Designing a minibinder for a YugN-like family protein

Our target is a YugN-like family protein from Bacillaceae.

Target sequence: MQFEESRLNGKVLPFSMLEHIMHQHGIIRAGQWDYERITYDYKFEDMTNGDVYYLRIPCRVVEGEVERAHAKIEVLNPYLGKHYYPHGVEYNEEFPKNIVKHCKKLIDQIAAEIH

Starting binder sequence: GNHLYEWNLYFYADSKEELDEIPDKIRELLRNPGSKEELKEFIKKHAKKPKSYDEEELEELVEEKGDLIMSVFPPEVTSDGKWGMIINFLPKLN

A model of the two together, with the target as the first chain:
């Protein structure tokens, strides 16, 4: 599921500020893809059945290098996926309404913290 | 209240290792049908009160049992050298 036209899309900020804001919301930088792209993850664990979901916030470096404090990072539209062990994450399905609602809340809160 | 079916439990400890054990213990208690009182006592003992919850909110959380969506904020050190962690819960229905 993709959150199109989110308030996050197109926001540009220094990497150090982005890292701080994400950390304050329980969102962790996923493994490095390369020096020009980063992805942030918020994990949901369904305690009934052990299902795992990720809110993923893709970003790209528009100036400087990833992990440099002053690098300028553009935030892109978030997406939500379900983890299917061991196969990976799937994005083309319906998701629990409370998870979708919480994702929208997180997106709006983070966007409001970015000038 | 009716505005929020969300709980944030705040944990403080002198070491990261003390906090690292909390999520798994909570998972164990949530999955055990007979653990309602034990889960309540564990949360009362370990979560920072009153900042995490009032008594009514705790009863609501415990009554949901395994019908929760759990998100763990990783432990981080504070400026005073202590460790903090947040565990978020959503009810599965909403």

The structures and effects described here are computed rather than measured, and real binding may differ.

1. We begin with P74G. The binder's P74 sits in a loop, resting against the target's I28. Following this mutation, the complex is predicted to be far less stable, and the variant cannot be placed reliably on the target. Glycine removes a nonpolar ring and frees a backbone that proline holds stiff, and either loss could matter. The starting design remains our incumbent, the best design so far.

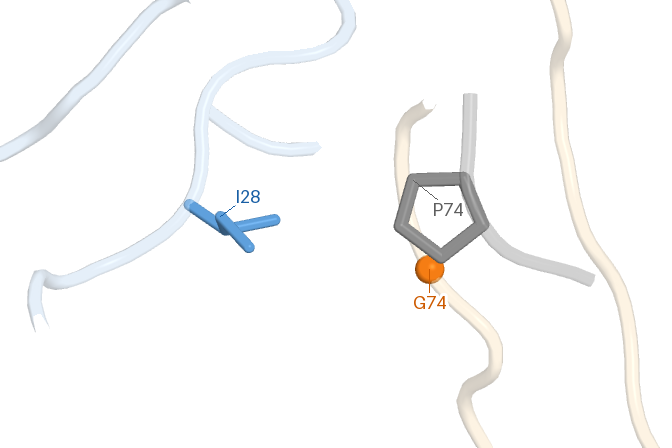
P74G beside the target's I28, with the old side chain in gray, the new one in orange and target residues in blue. These views use one predicted model apiece and draw its polar contacts as dashes; a bond that most other predictions lack is treated as absent in the text.

2. Next is M70Y, in the binder's second strand. M70 hydrogen-bonds backbone to backbone with the target's E45 and lays its side chain against the target's M47. It would seem that M70Y leaves predicted affinity much lower, with no dependable binding geometry. Perhaps a broad, rigid ring cannot fit where flexible methionine does, and pushes the paired strands apart. We keep M70.

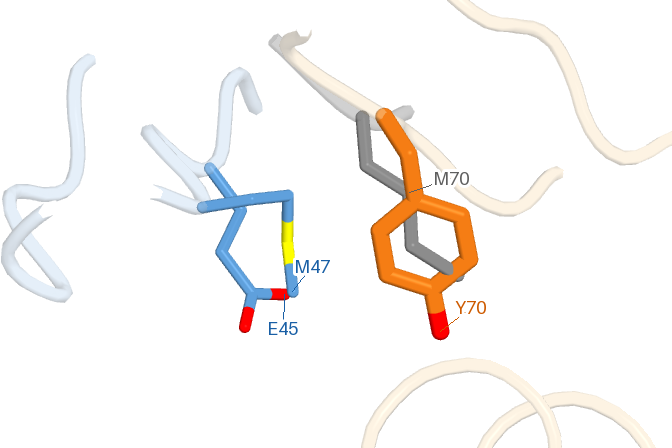
M70Y overlaid on the earlier design's pose, with the target's E45 and M47.

3. One position along is S71H. The binder's serine touches the target's Y42 and hydrogen-bonds both to it and to the backbone of the target's K43. Against the incumbent, predicted affinity is sharply diminished, and the binder's position becomes uncertain. Histidine can form hydrogen bonds too, so the likely trouble is its size, this close to the target's strand. Serine stays.

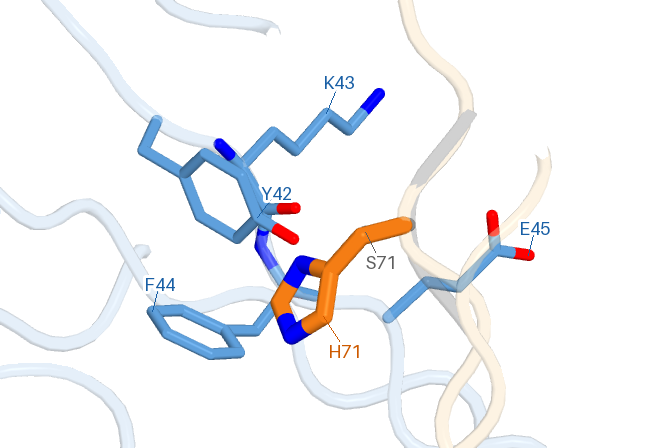
S71H superimposed on the earlier design's pose, with the target's Y42, K43, F44 and E45.

4. Now take L90Q, in the binder's fourth strand. L90 nestles against the target's F44, on a strand, and H102, on a helix. This mutation is predicted to be strongly affinity-reducing, and no convincing complex emerges. Glutamine is about as large as leucine, but its amide wants hydrogen-bonding partners, which this patch of rings probably supplies poorly. The incumbent stands.

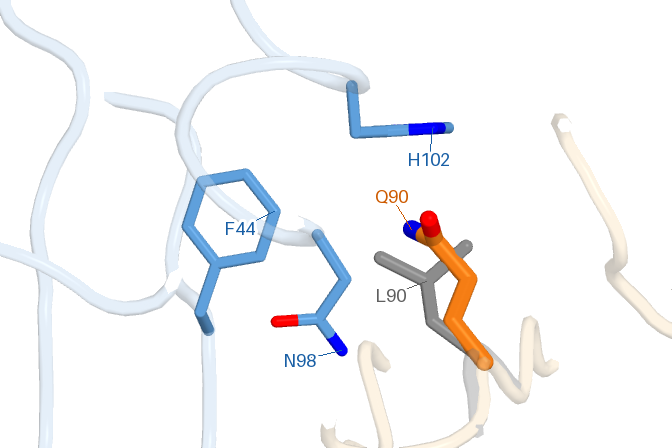
L90Q laid over the earlier design's pose, with the target's F44, N98 and H102.

5. Y5D changes a loop near the binder's N-terminus, where tyrosine makes no lasting contact with the target. Following Y5D, the modelled complex is more stable. The new aspartate forms a salt bridge with the target's K101, next to the one between the binder's E6 and the target's K105. Negative charge plausibly suits this lysine-rich stretch of target helix. This variant becomes the incumbent, and we carry D5 forward.

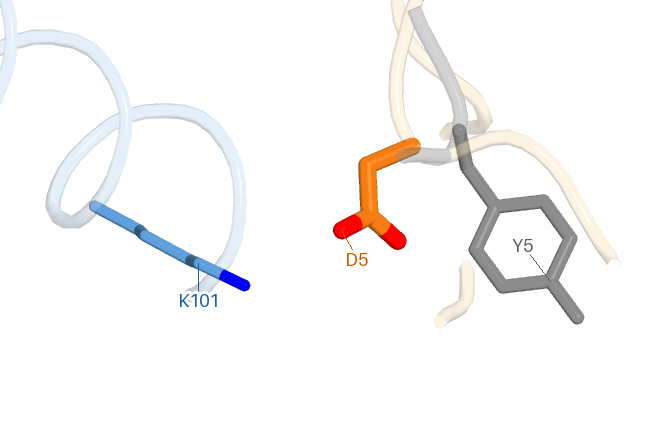
Y5D with the target's K101.

6. We turn to L68Y, at the start of the binder's second strand, where L68 shares a backbone hydrogen bond with the target's M47. The mutation appears to leave predicted affinity far lower. Yet the backbone bond survives, and the binder's K92 gains a hydrogen bond to the target's T48. These contacts do not explain the loss, though the larger ring might disturb the binder's own packing. We keep leucine.

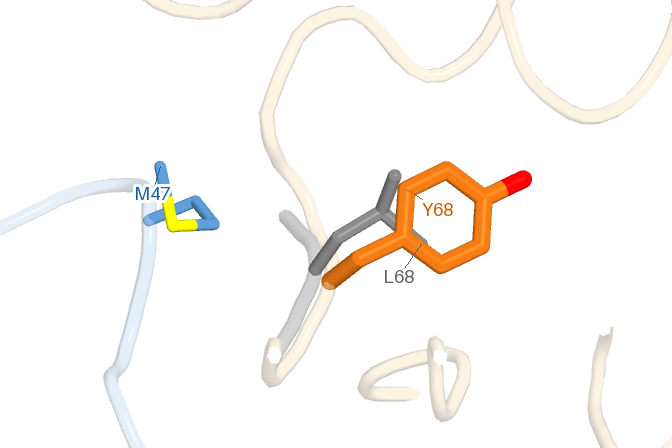
L68Y with the target's M47.

7. Back at position 90, we have L90M, replacing the binder leucine that lies against the target's F44 and H102. Predicted affinity stays about level with the incumbent's. Methionine reaches the same target residues. Set beside glutamine, this suggests that the site cares more about nonpolar character than exact shape. With nothing gained, L90 stays.

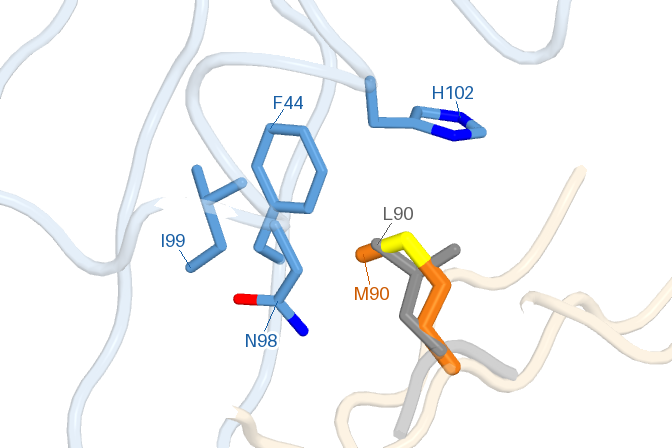
L90M among the target's F44, N98, I99 and H102.

8. P23A lies in the binder's first helix, where the proline has no consistent contact with the target. We can class it as affinity-neutral in the prediction. Alanine makes no steady contact either, although the binder's R31 now touches the target's M47. Alanine generally suits a helix better than proline, but neither that nor the added contact brings an evident benefit, and the mutation is left behind.

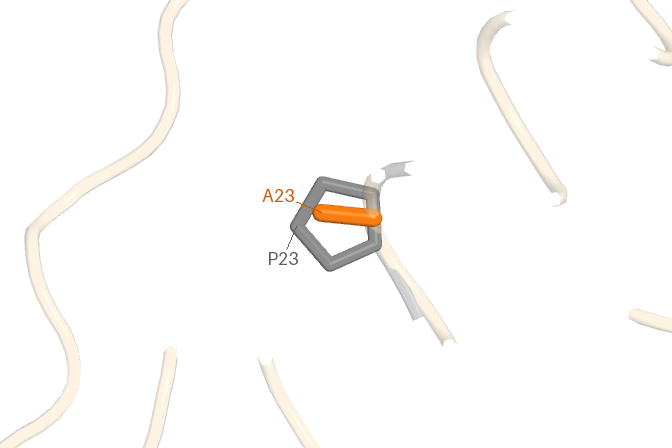
P23A, with no target residue near enough to be drawn.

9. E76I is in the binder's third strand. In the incumbent, E76 leans on the target's H23 and hydrogen-bonds to both H23 and Q24. Following the mutation, the complex is expected to be about equally stable. Isoleucine gives up those bonds and only grazes the target's Q24. They probably contribute little, as often happens when water can serve as a partner just as well. The incumbent is unchanged.

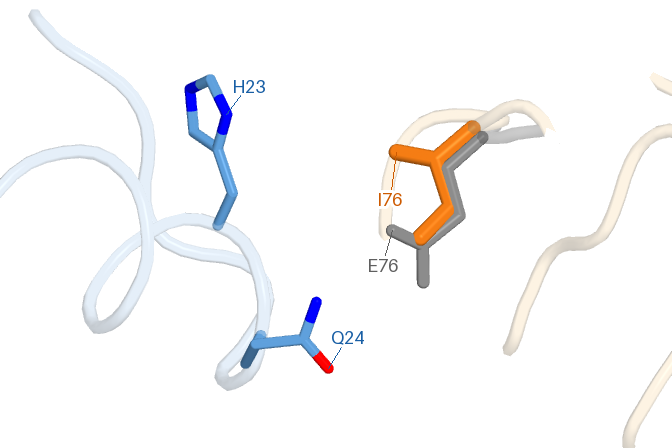
E76I with the target's H23 and Q24.

10. Consider K65R, in the binder loop leading into the second strand. This lysine has no regular partner on the target. It would seem that K65R leaves predicted affinity roughly where it was. Arginine finds no partner either, and exchanging one positive side chain for another presumably changes little that the target can sense. We retain K65.

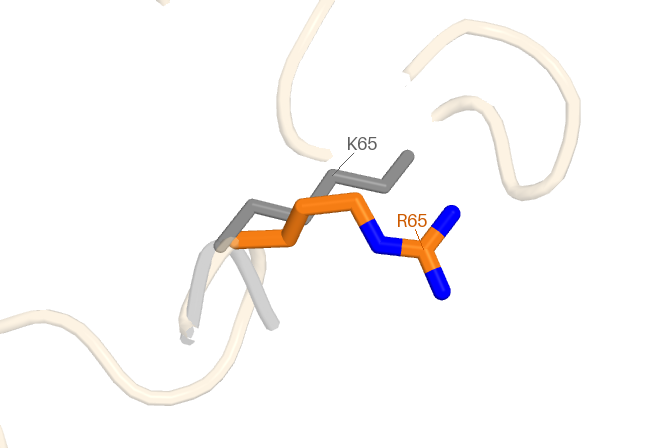
K65R, with no target residue close enough to appear.

11. L90T again replaces the binder leucine that meets the target's F44 and H102. Predicted affinity falls far below the incumbent's, and the variant finds no reliable placement. Threonine is shorter and carries a hydroxyl, so it likely underfills the site while adding polarity. Both polar replacements so far fare badly, whereas methionine is tolerated. Leucine stays.

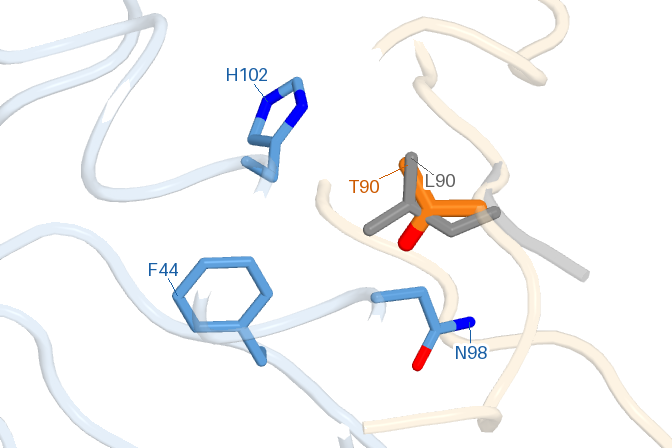
L90T overlaid on the earlier design's pose, with the target's F44, N98 and H102.

12. S71E revisits the binder serine that hydrogen-bonds to the target's Y42 and the backbone of its K43. The prediction classes this mutation as severely affinity-reducing, with no trustworthy arrangement of the two proteins. Glutamate and histidine differ in chemistry, but both are larger than serine, which points to limited room. Burying a charge may add to the cost. We keep S71.

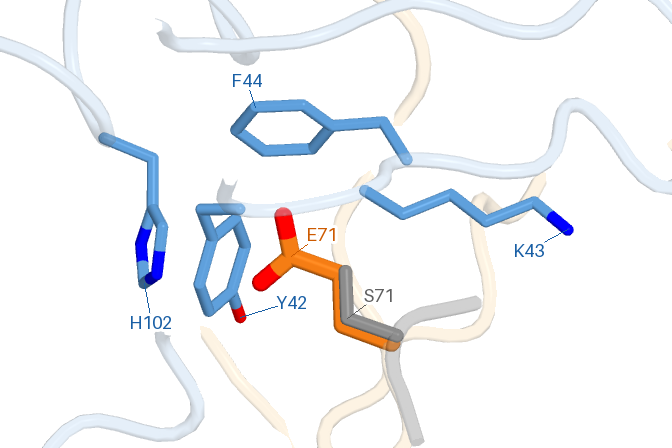
S71E superimposed on the earlier design's pose, with the target's Y42, K43, F44 and H102.

13. With L90I, the binder leucine against the target's F44 and H102 gives way to its isomer. Following this mutation, the complex is predicted to be more stable. Isoleucine keeps H102 but trades F44 for the target's N98, and the backbone of the binder's L93 gains a hydrogen bond to N98. It may seat this end of the binder better against the target's helix. Branching near the backbone cannot be enough, since threonine has that too, so nonpolar bulk also seems necessary. Our new incumbent carries Y5D+L90I.

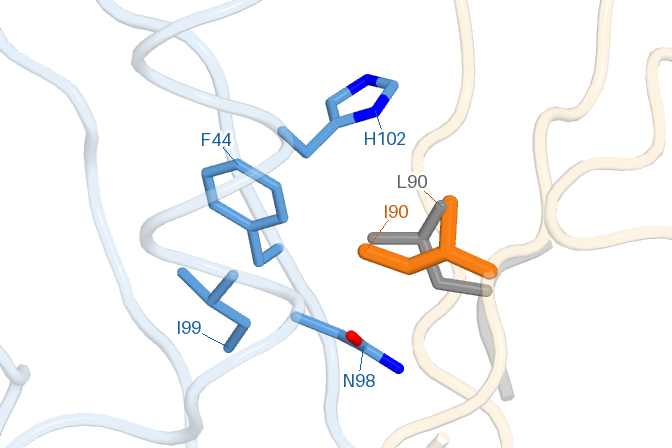
L90I among the target's F44, N98, I99 and H102.

14. D67S sits in the loop just before the binder's second strand, where the incumbent's D67 hydrogen-bonds to the target's T48. Predicted affinity appears to remain about where it was. Serine merely brushes T48, and the binder's E76 also loses its hydrogen bond to the target's H23. As with E76I, these polar contacts look dispensable. The mutation is not carried forward.

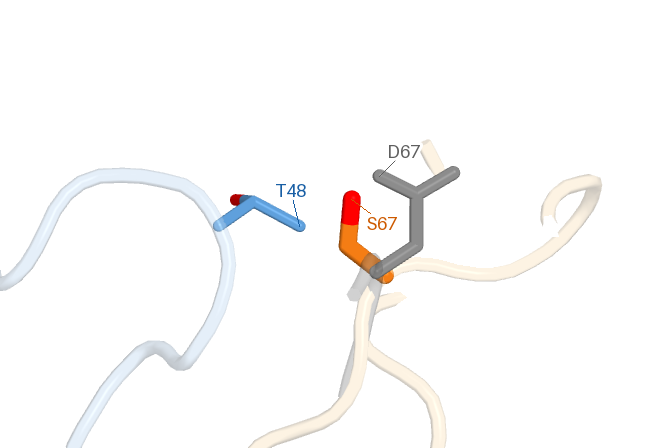
D67S with the target's T48.

15. Now comes F73H, in the binder's second strand. F73 lies against the target's H25, G26 and Y42. Predicted affinity improves over the incumbent. Histidine lets go of the target's H25, stays against G26 and Y42, and hydrogen-bonds to Y42, while the binder's S71 loses its own hydrogen bond to that tyrosine. A smaller, polar ring may suit this spot because it offers both a flat face and a partner for Y42. The incumbent now carries Y5D+F73H+L90I.

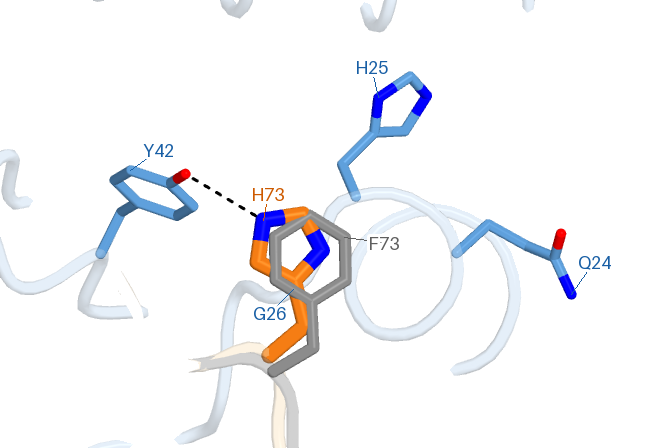
F73H with the target's Q24, H25, G26 and Y42.

16. We return to L68Y, now alongside H73 and I90. The binder's L68 still makes its backbone hydrogen bond with the target's M47. The mutation is predicted to be strongly affinity-reducing. That bond persists, and the binder's K92 again gains a hydrogen bond to the target's T48, this time losing contact with the target's P96. The contacts offer no clear explanation, but the same result in two backgrounds suggests that tyrosine itself fits poorly here. The incumbent stands.

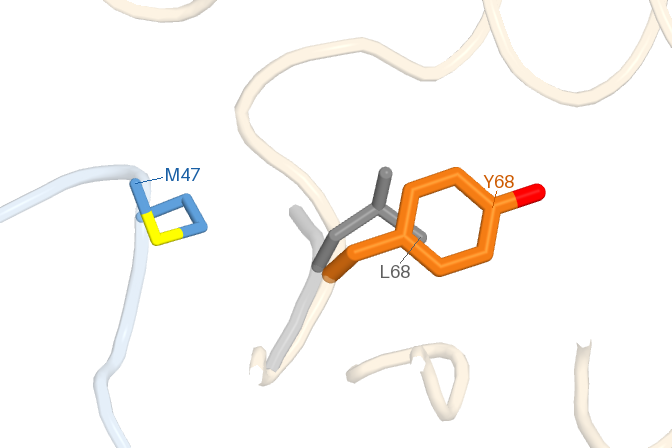
L68Y with the target's M47.

The best design overall carries Y5D+F73H+L90I. It is predicted to bind far better than the starting design, and its interface is modelled with confidence.

Final binder sequence: GNHLDEWNLYFYADSKEELDEIPDKIRELLRNPGSKEELKEFIKKHAKKPKSYDEEELEELVEEKGDLIMSVHPPEVTSDGKWGMIINFIPKLN

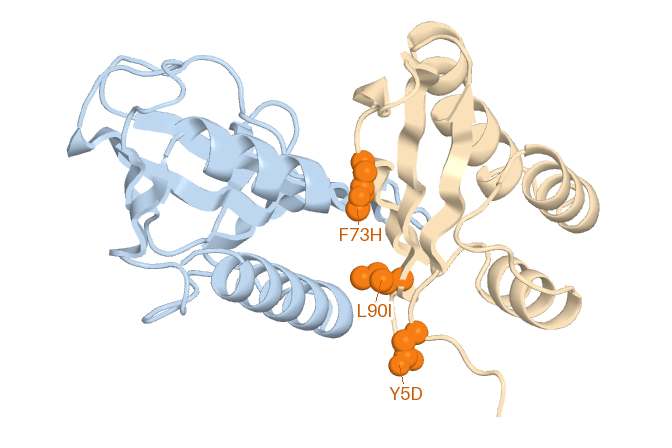
The whole final complex, with the target in pale blue, the binder in pale orange and the side chains that differ from the start as orange spheres.

So what does this target want? The predictions favor a binder strand running along the target's Y42 to M47, held by backbone hydrogen bonds from the binder's L68 and M70. They favor leucine at binder position 68, flexible methionine at 70, small serine at 71, histidine at 73 to engage the target's Y42, and proline at 74 against its I28. Position 90 seems to need a sizeable nonpolar side chain, with isoleucine the best of those tried.

An acidic residue at binder position 5 is also favored, although its salt bridge to the target's K101 is not among the final model's steady contacts. That model does pair the binder's E6, R27 and K92 with the target's K105, E45 and D46, respectively, and sets the binder's I69 against the target's F44 and I99. These binder positions go untested, so their importance is inferred from structure alone.

In the binder, the predictions argue against tyrosine at 68 or 70, larger residues at 71, glycine at 74 and polar residues at 90, while the mutations tried at 23, 65, 67 and 76 make little difference. Above all, they favor a close fit along the paired strands and against the target's neighbouring helix.